Engineer: The site on this adenine-specific DNA methyltransferase from Enterobacterales combines a strand's backbone, greasy side chains and a few charges. How does a minibinder satisfy all three?

The target: MRYPGGKGKCYQRLINLMPKHDTYIETHLGGGAVMRNKLPADRNIGIDLDQQVIDLWHGIDDVSCELVRGDAIAYLSTYSYQGNELVYADPP

The starting binder: RVFFILPLSKKYEEEEEEEEEEEEEEEEEEEEGVLSVTLPGALDDSQTEAKIKKLERMVEKFPSSSRETFKKFIDLKKQLVKRGIDVRVKVVA

The predicted pose of the binder on its target:
Amino acid sequence: MRYPGGKGKCYQRLINLMPKHDTYIETHLGGGAVMRNKLPADRNIGIDLDQQVIDLWHGIDDVSCELVRGDAIAYLSTYSYQGNELVYADPP
Amino acid sequence: RVFFILPLSKKYEEEEEEEEEEEEEEEEEEEEGVLSVTLPGALDDSQTEAKIKKLERMVEKFPSSSRETFKKFIDLKKQLVKRGIDVRVKVVA
Repeated sequence: MRYPGGKGKCYQRLINLMPKHDTYIETHLGGGAVMRNKLPADRNIGIDLDQQVIDLWHGIDDVSCELVRGDAIAYLSTYSYQGNELVYADPP
Repeated sequence: RVFFILPLSKKYEEEEEEEEEEEEEEEEEEEEGVLSVTLPGALDDSQTEAKIKKLERMVEKFPSSSRETFKKFIDLKKQLVKRGIDVRVKVVA
């Protein structure tokens, strides 16, 4: 999925379209271009099925991102919504 | 309210639709052909079903993985709305 290709500002436009939110959930975290470049919300959750991605993020001490290994739909189905969440879903 | 943001396609031509003000008062909405369609939280509304059908036709032109993602998140939205959660889906193409 890591693909250079003229979308250097693509995540910025997506960030600019985001309404106000207190919790940010990125369902296919991967390298986390949006998670890393977005102004952090009060709570930030990164989900990925790939343990290697989760392990990589665990090695980053500067990121206050909760990490979840698992299926994004299953996680979101049981999440306890407060009504202030933004879910960004960009599967490969 | 809860928002799902789905960036489903990058291969897209500029589409202009100057229905609101230009960009002098709107901040970041019309740049370079990003198409954004927001599905409201009501599911029993015939208008919402019509919008979903329009989006289904639009995503038919997208890769199959994008169509699968759209379908999964629409189903999830419907489940959550039945539980009383105001879920809006914004499809960004």

Analyst: Every structure and binding outcome here is computed, with none measured. The binder's first strand pairs with the target's, F3 hydrogen-bonding through its backbone to target E85 and V87, and I5 to V87 and A89. Its third helix lays F73, L76 and L80 across target I73, L76 and Y81.

Engineer: Take a variant with three binder swaps: I to F at position 5, E to K at 29 and I to F at 85.

Analyst: It scores below the start, which remains the incumbent. F5 reaches additional target residues, L17, M18 and P19, but the binder moves and its P7 leaves target L14. The larger rings may displace the strand.

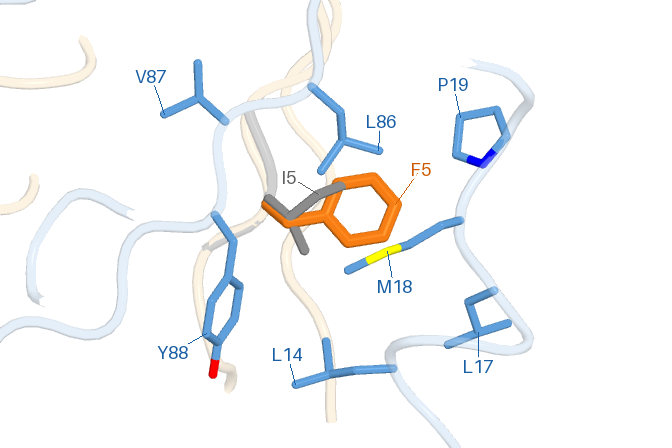
I to F at position 5 near target L17, M18, P19 and Y88, with the old side chain gray, the new orange and the target blue. The close-ups each come from a single predicted structure, whose polar contacts are dashed; only those that persist from model to model count as bonds in the text.

Engineer: What about R to K at position 1, F to L at 3 and R to L at 83?

Analyst: Predicted affinity is about level, so the start stays. Binder L3 keeps the strand pairing but loses target L86, and L83 cannot replace arginine's hydrogen bond to the target's S77 backbone. With a small repositioning, both losses appear tolerable.

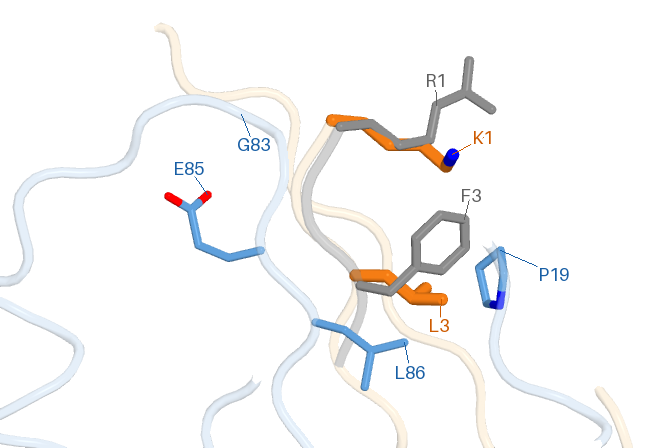
F to L at position 3 and R to K at 1, beside target P19, G83, E85 and L86.

Engineer: K to G at position 10, with K to R at 72?

Analyst: The calculation has no real preference, and neither is kept. Binder R72 adds a salt bridge to target D71, while F3 lets go of target L86. An extra charge pair need not bring a net gain.

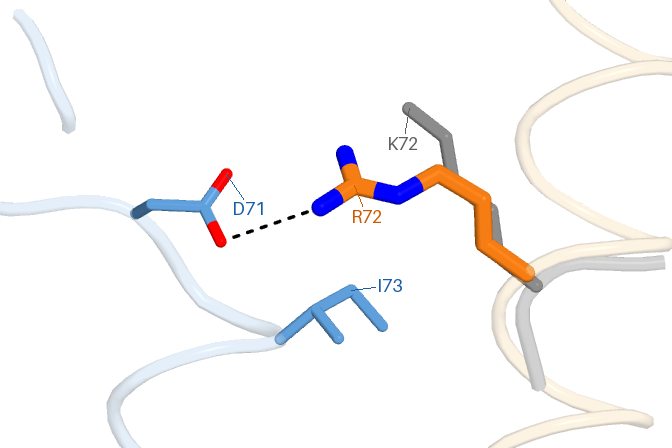
K to R at position 72, with target D71 and I73.

Engineer: K to E at position 10, L to A at 76 and L to V at 80?

Analyst: These are strongly disfavored by the calculation, which finds no reliable placement. The two leucines cover target L76, S77 and Y81 in the incumbent, so shortening both probably hollows out the helix's contact face.

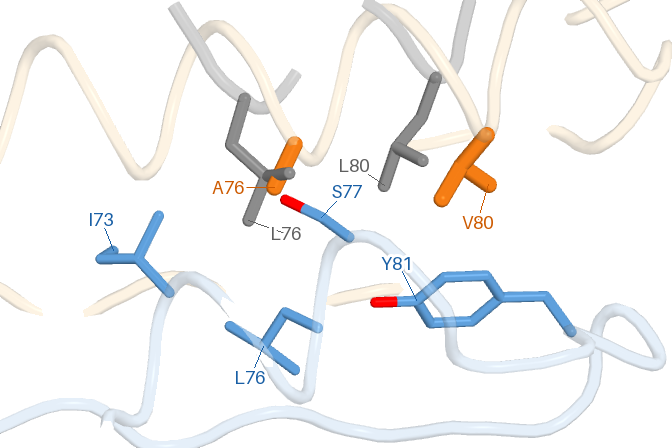
L to A at position 76 and L to V at 80, facing target L76, S77 and Y81.

Engineer: R to Q at position 1, F to Y at 3 and K to M at 90?

Analyst: This variant outperforms the start in silico and becomes the incumbent. Q1 and Y3 preserve their predecessors' contacts. M90 trades a hydrogen bond to the target's L17 backbone for contact with P19, whose nonpolar ring plausibly suits methionine. No swap can be credited alone.

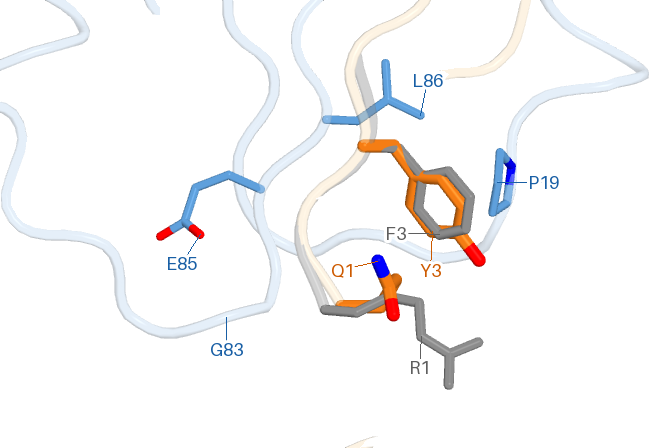
F to Y at position 3 and R to Q at 1, near target P19, G83, E85 and L86.

Engineer: From there, Y to F at position 3, E to D at 13 and F to Y at 62?

Analyst: It scores below the incumbent. The binder docks differently, with F3 off the target. Phenylalanine pairs normally in the starting design, and the other two positions make no lasting contact, so the contacts leave this unexplained.

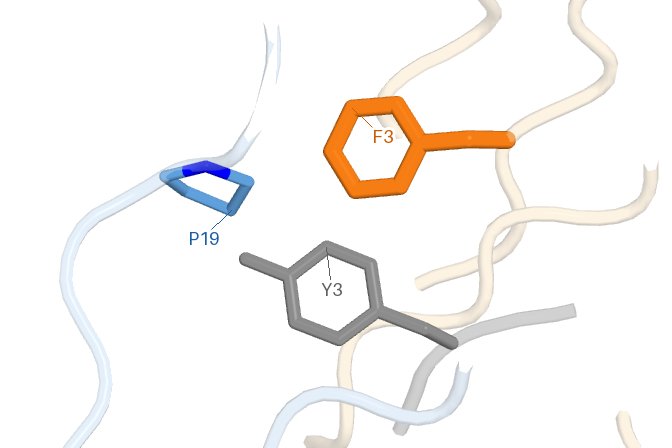
Y to F at position 3 near target P19, with the old binder laid onto the new pose.

Engineer: F to Q at position 4, with R to Y at 83?

Analyst: Predicted affinity is far lower, and no convincing complex forms. The incumbent's F4 rests against target V87, and its R83 bonds to the S77 backbone. An earlier variant tolerates losing that bond, which points toward position 4, although tyrosine's bulk could also matter.

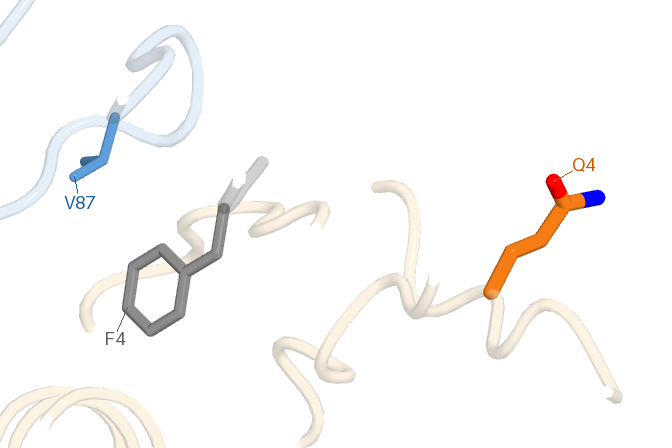
F to Q at position 4 beside target V87, with the variant laid onto the earlier pose.

Engineer: S to A at position 9, K to G at 10 and A to Q at 93?

Analyst: It scores alongside the incumbent, which stays. All three lie in binder loops, and only A9 so much as grazes the target, at K7.

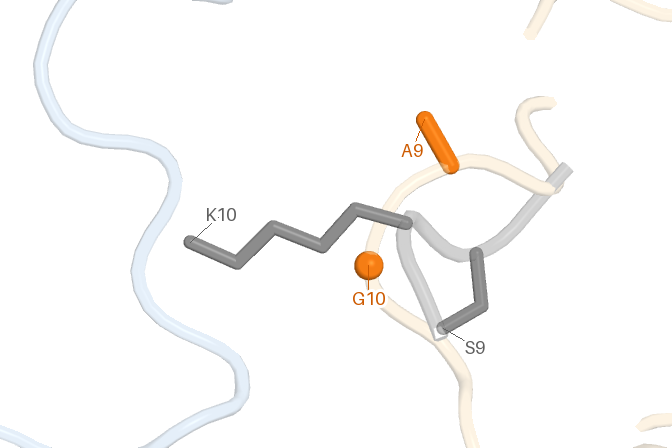
S to A at position 9 and K to G at 10, with no target residue close enough to draw.

Engineer: V to E at position 2, Y to K at 3 and F to Q at 73?

Analyst: That is computed to be highly unfavorable, with no dependable binding geometry. Charged or polar groups replace side chains covering target Y81, P19, L86 and I73. Burying them would cost hydration, a likely reason.

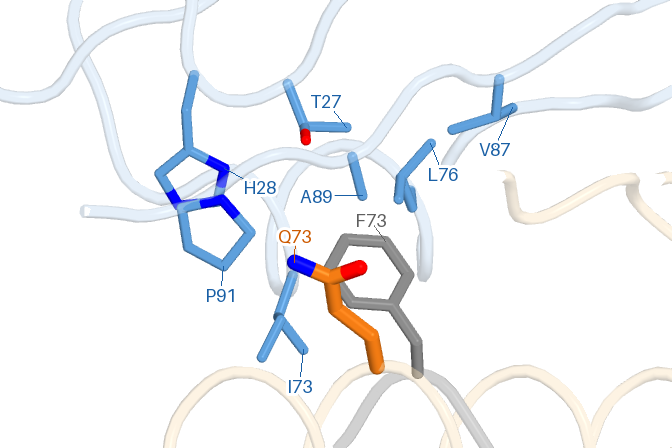
F to Q at position 73, among target T27, I73, L76 and A89.

Engineer: Y to N at position 3, E to N at 13 and T to V at 48?

Analyst: The variant underperforms in silico. The binder sits differently, and position 3 loses its strand pairing and its hold on target P19 and L86. Small, polar asparagine may be a poor substitute for a ring there.

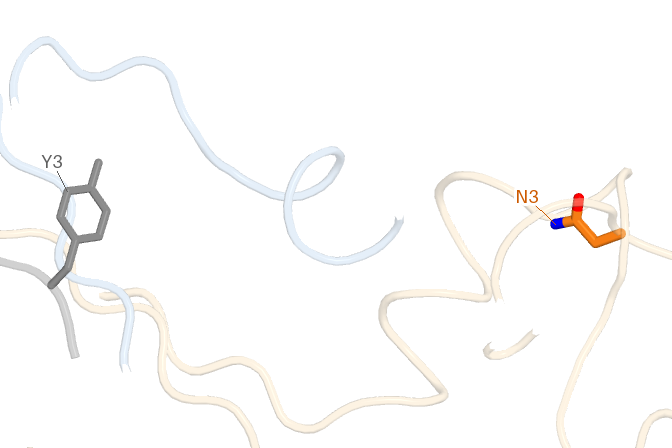
Y to N at position 3, with the old binder laid onto the new pose and no target residue close enough to draw.

Engineer: Q to N at position 1, V to H at 2 and Y to L at 3?

Analyst: Predicted affinity is lower. All three positions leave the target as the binder adopts another orientation. Leucine at 3 is tolerated earlier, so losing valine, a good strand former lying against target Y81, may contribute.

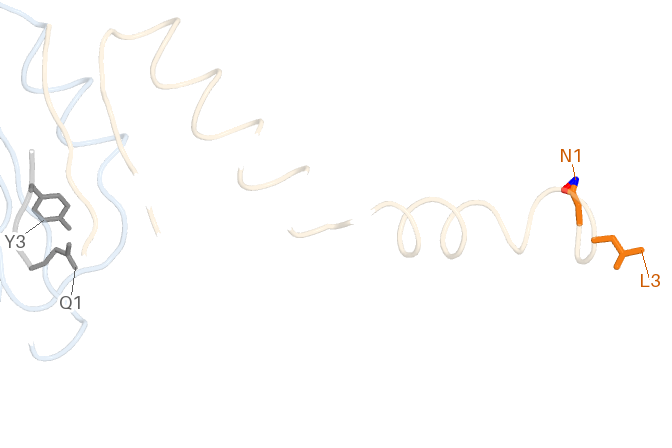
Y to L at position 3 and Q to N at 1, with the old binder laid onto the new pose and no target residue close enough to draw.

Engineer: I to L at position 5, L to I at 6 and L to F at 80?

Analyst: The calculation disfavors it. Binder L5 keeps its backbone bonds but exchanges target L86 for M18, while F80 adds S77 and I6 only brushes A89. Isoleucine's branching may fit the paired strand better, though this isn't isolated.

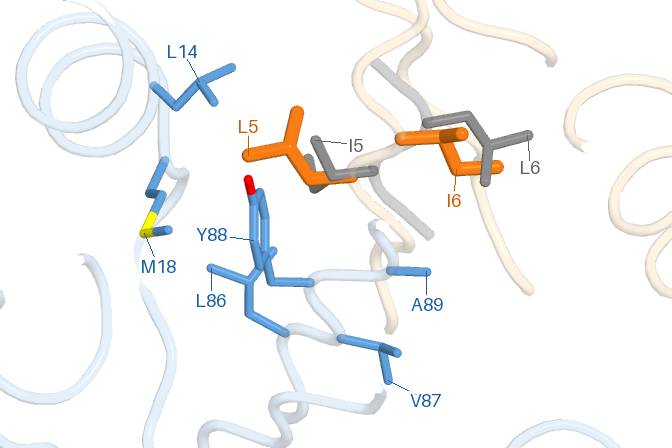
I to L at position 5 and L to I at 6, near target M18, L86, Y88 and A89.

Engineer: P to T at position 7, with F to Y at 73?

Analyst: It is computed to be roughly neutral, and the incumbent stands. Binder Y73 hydrogen-bonds to target T27, and Y3 gains C10, L14 and Y88. However, the binder slides: T7 leaves target Y88 and D90, and positions 1 and 2 detach. Gains and losses seem to cancel.

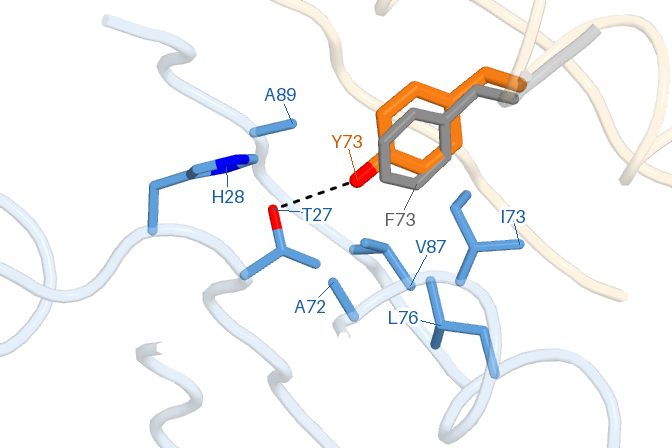
F to Y at position 73, with target T27, I73 and A89.

Engineer: S to N at position 65, F to Y at 73 and L to F at 80?

Analyst: This scores far below the incumbent. Binder Y73 bonds to target T27 and H28, but the docking changes and position 65 loses its light touch on P92. Two enlarged side chains on one helix face may fit poorly together.

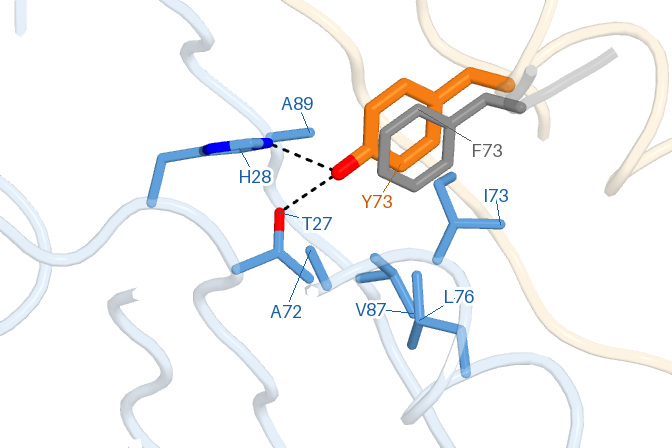
F to Y at position 73, with target T27, H28, I73 and A89.

Engineer: Q to D at position 1, V to T at 2 and L to R at 76?

Analyst: It underperforms badly in silico, with no trustworthy pose. Arginine would put a charge against target L76, and threonine a hydroxyl against Y81. Either could spoil the nonpolar fit.

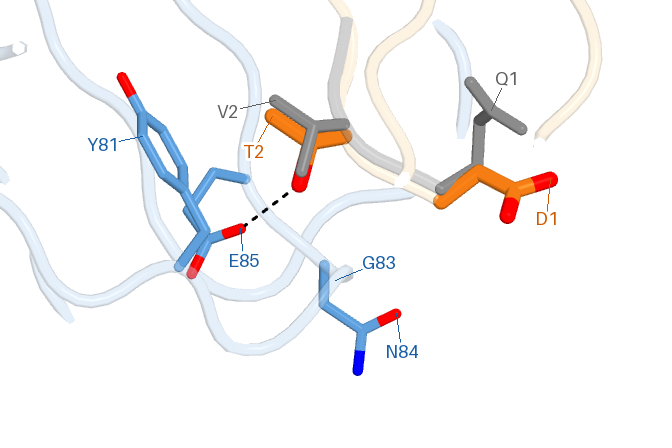
V to T at position 2 and Q to D at 1, near target Y81, G83 and E85.

Engineer: K to G at position 10, S to K at 66 and A to Q at 93?

Analyst: Predicted affinity is higher, and all three carry forward. Binder K66 forms a salt bridge with target D90 and lies along P91 and P92, where serine makes no lasting contact. The other two swaps also occur in a neutral variant, so lysine is the likely contributor.

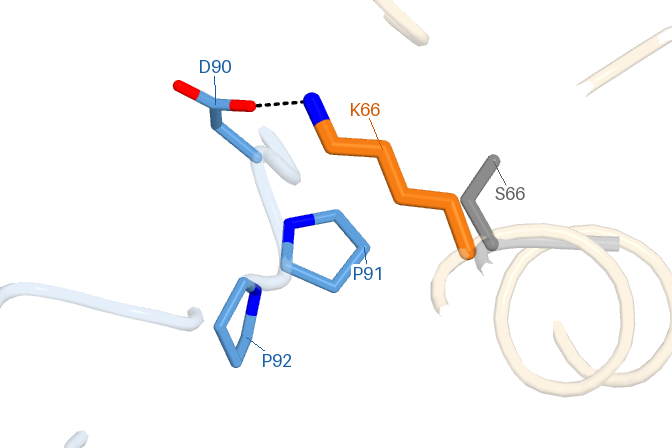
S to K at position 66, with target D90, P91 and P92.

Engineer: E to G at position 32, with S to T at 36?

Analyst: The pair is favored by the calculation and joins the incumbent. Binder T36 skims target L17 and S65 gains P91, while F70 loses P91 and F73 loses T27. G32 makes no sustained contact. These small changes don't explain the gain.

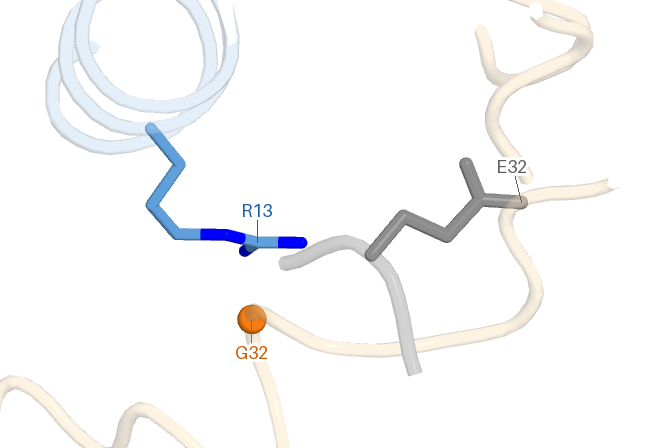
E to G at position 32 near target R13, with the old binder laid onto the new pose.

Engineer: F to Q at position 4, E to Q at 18 and E to D at 19?

Analyst: Predicted affinity is much lower. The binder settles into another arrangement, with Q4 bonding to the target's L17 backbone instead of covering V87. Positions 18 and 19 stay off the target. Both variants carrying Q4 fall sharply, suggesting that the phenylalanine matters.

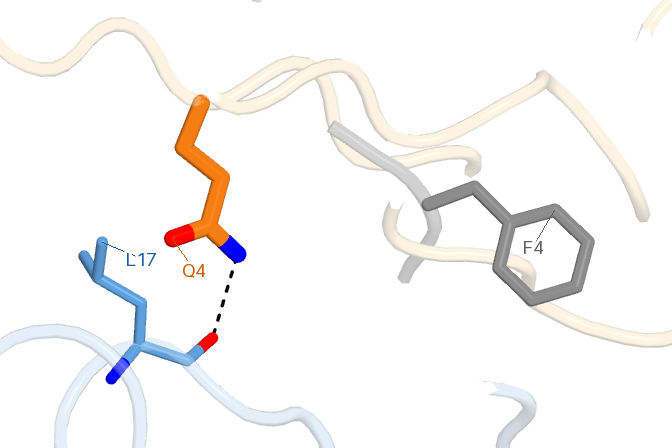
F to Q at position 4 near target L17, with the old binder laid onto the new pose.

Engineer: Which design comes out best overall?

Analyst: The one combining Q1, Y3, G10, G32, T36, K66, M90 and Q93. It scores far above the start, with a confidently predicted interface.

Its sequence: QVYFILPLSGKYEEEEEEEEEEEEEEEEEEEGGVLTVTLPGALDDSQTEAKIKKLERMVEKFPSSKRETFKKFIDLKKQLVKRGIDVRVMVVQ

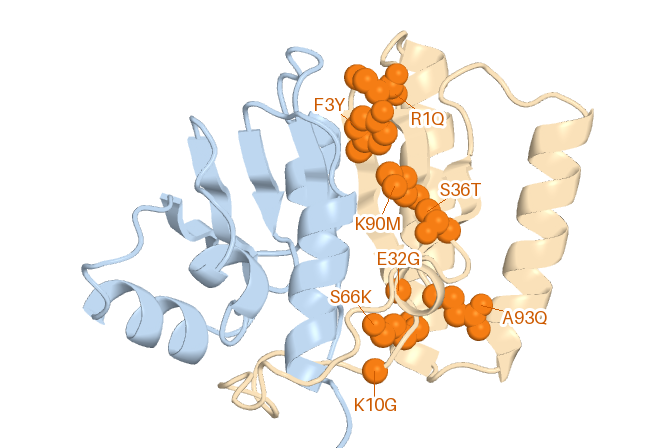
The final complex, with the target pale blue, the binder pale orange and side chains that differ from the start as orange spheres.

Engineer: So what does this target want from a binder?

Analyst: The predictions favor a strand paired with target E85, V87 and A89, carrying nonpolar or aromatic side chains: V2, Y3, F4 and I5. Beside it, they favor binder F73, L76 and L80 covering target I73, L76 and Y81. At the edges, lysine at 66 suits target D90, and methionine at 90 appears to suit P19.

They disfavor variants that put charges or polar amides on those greasy patches, shorten the helix's leucines, or add bulk at positions 5 or 80, though these swaps come in groups. Extra contacts alone are no guide, since several variants gain them without scoring higher.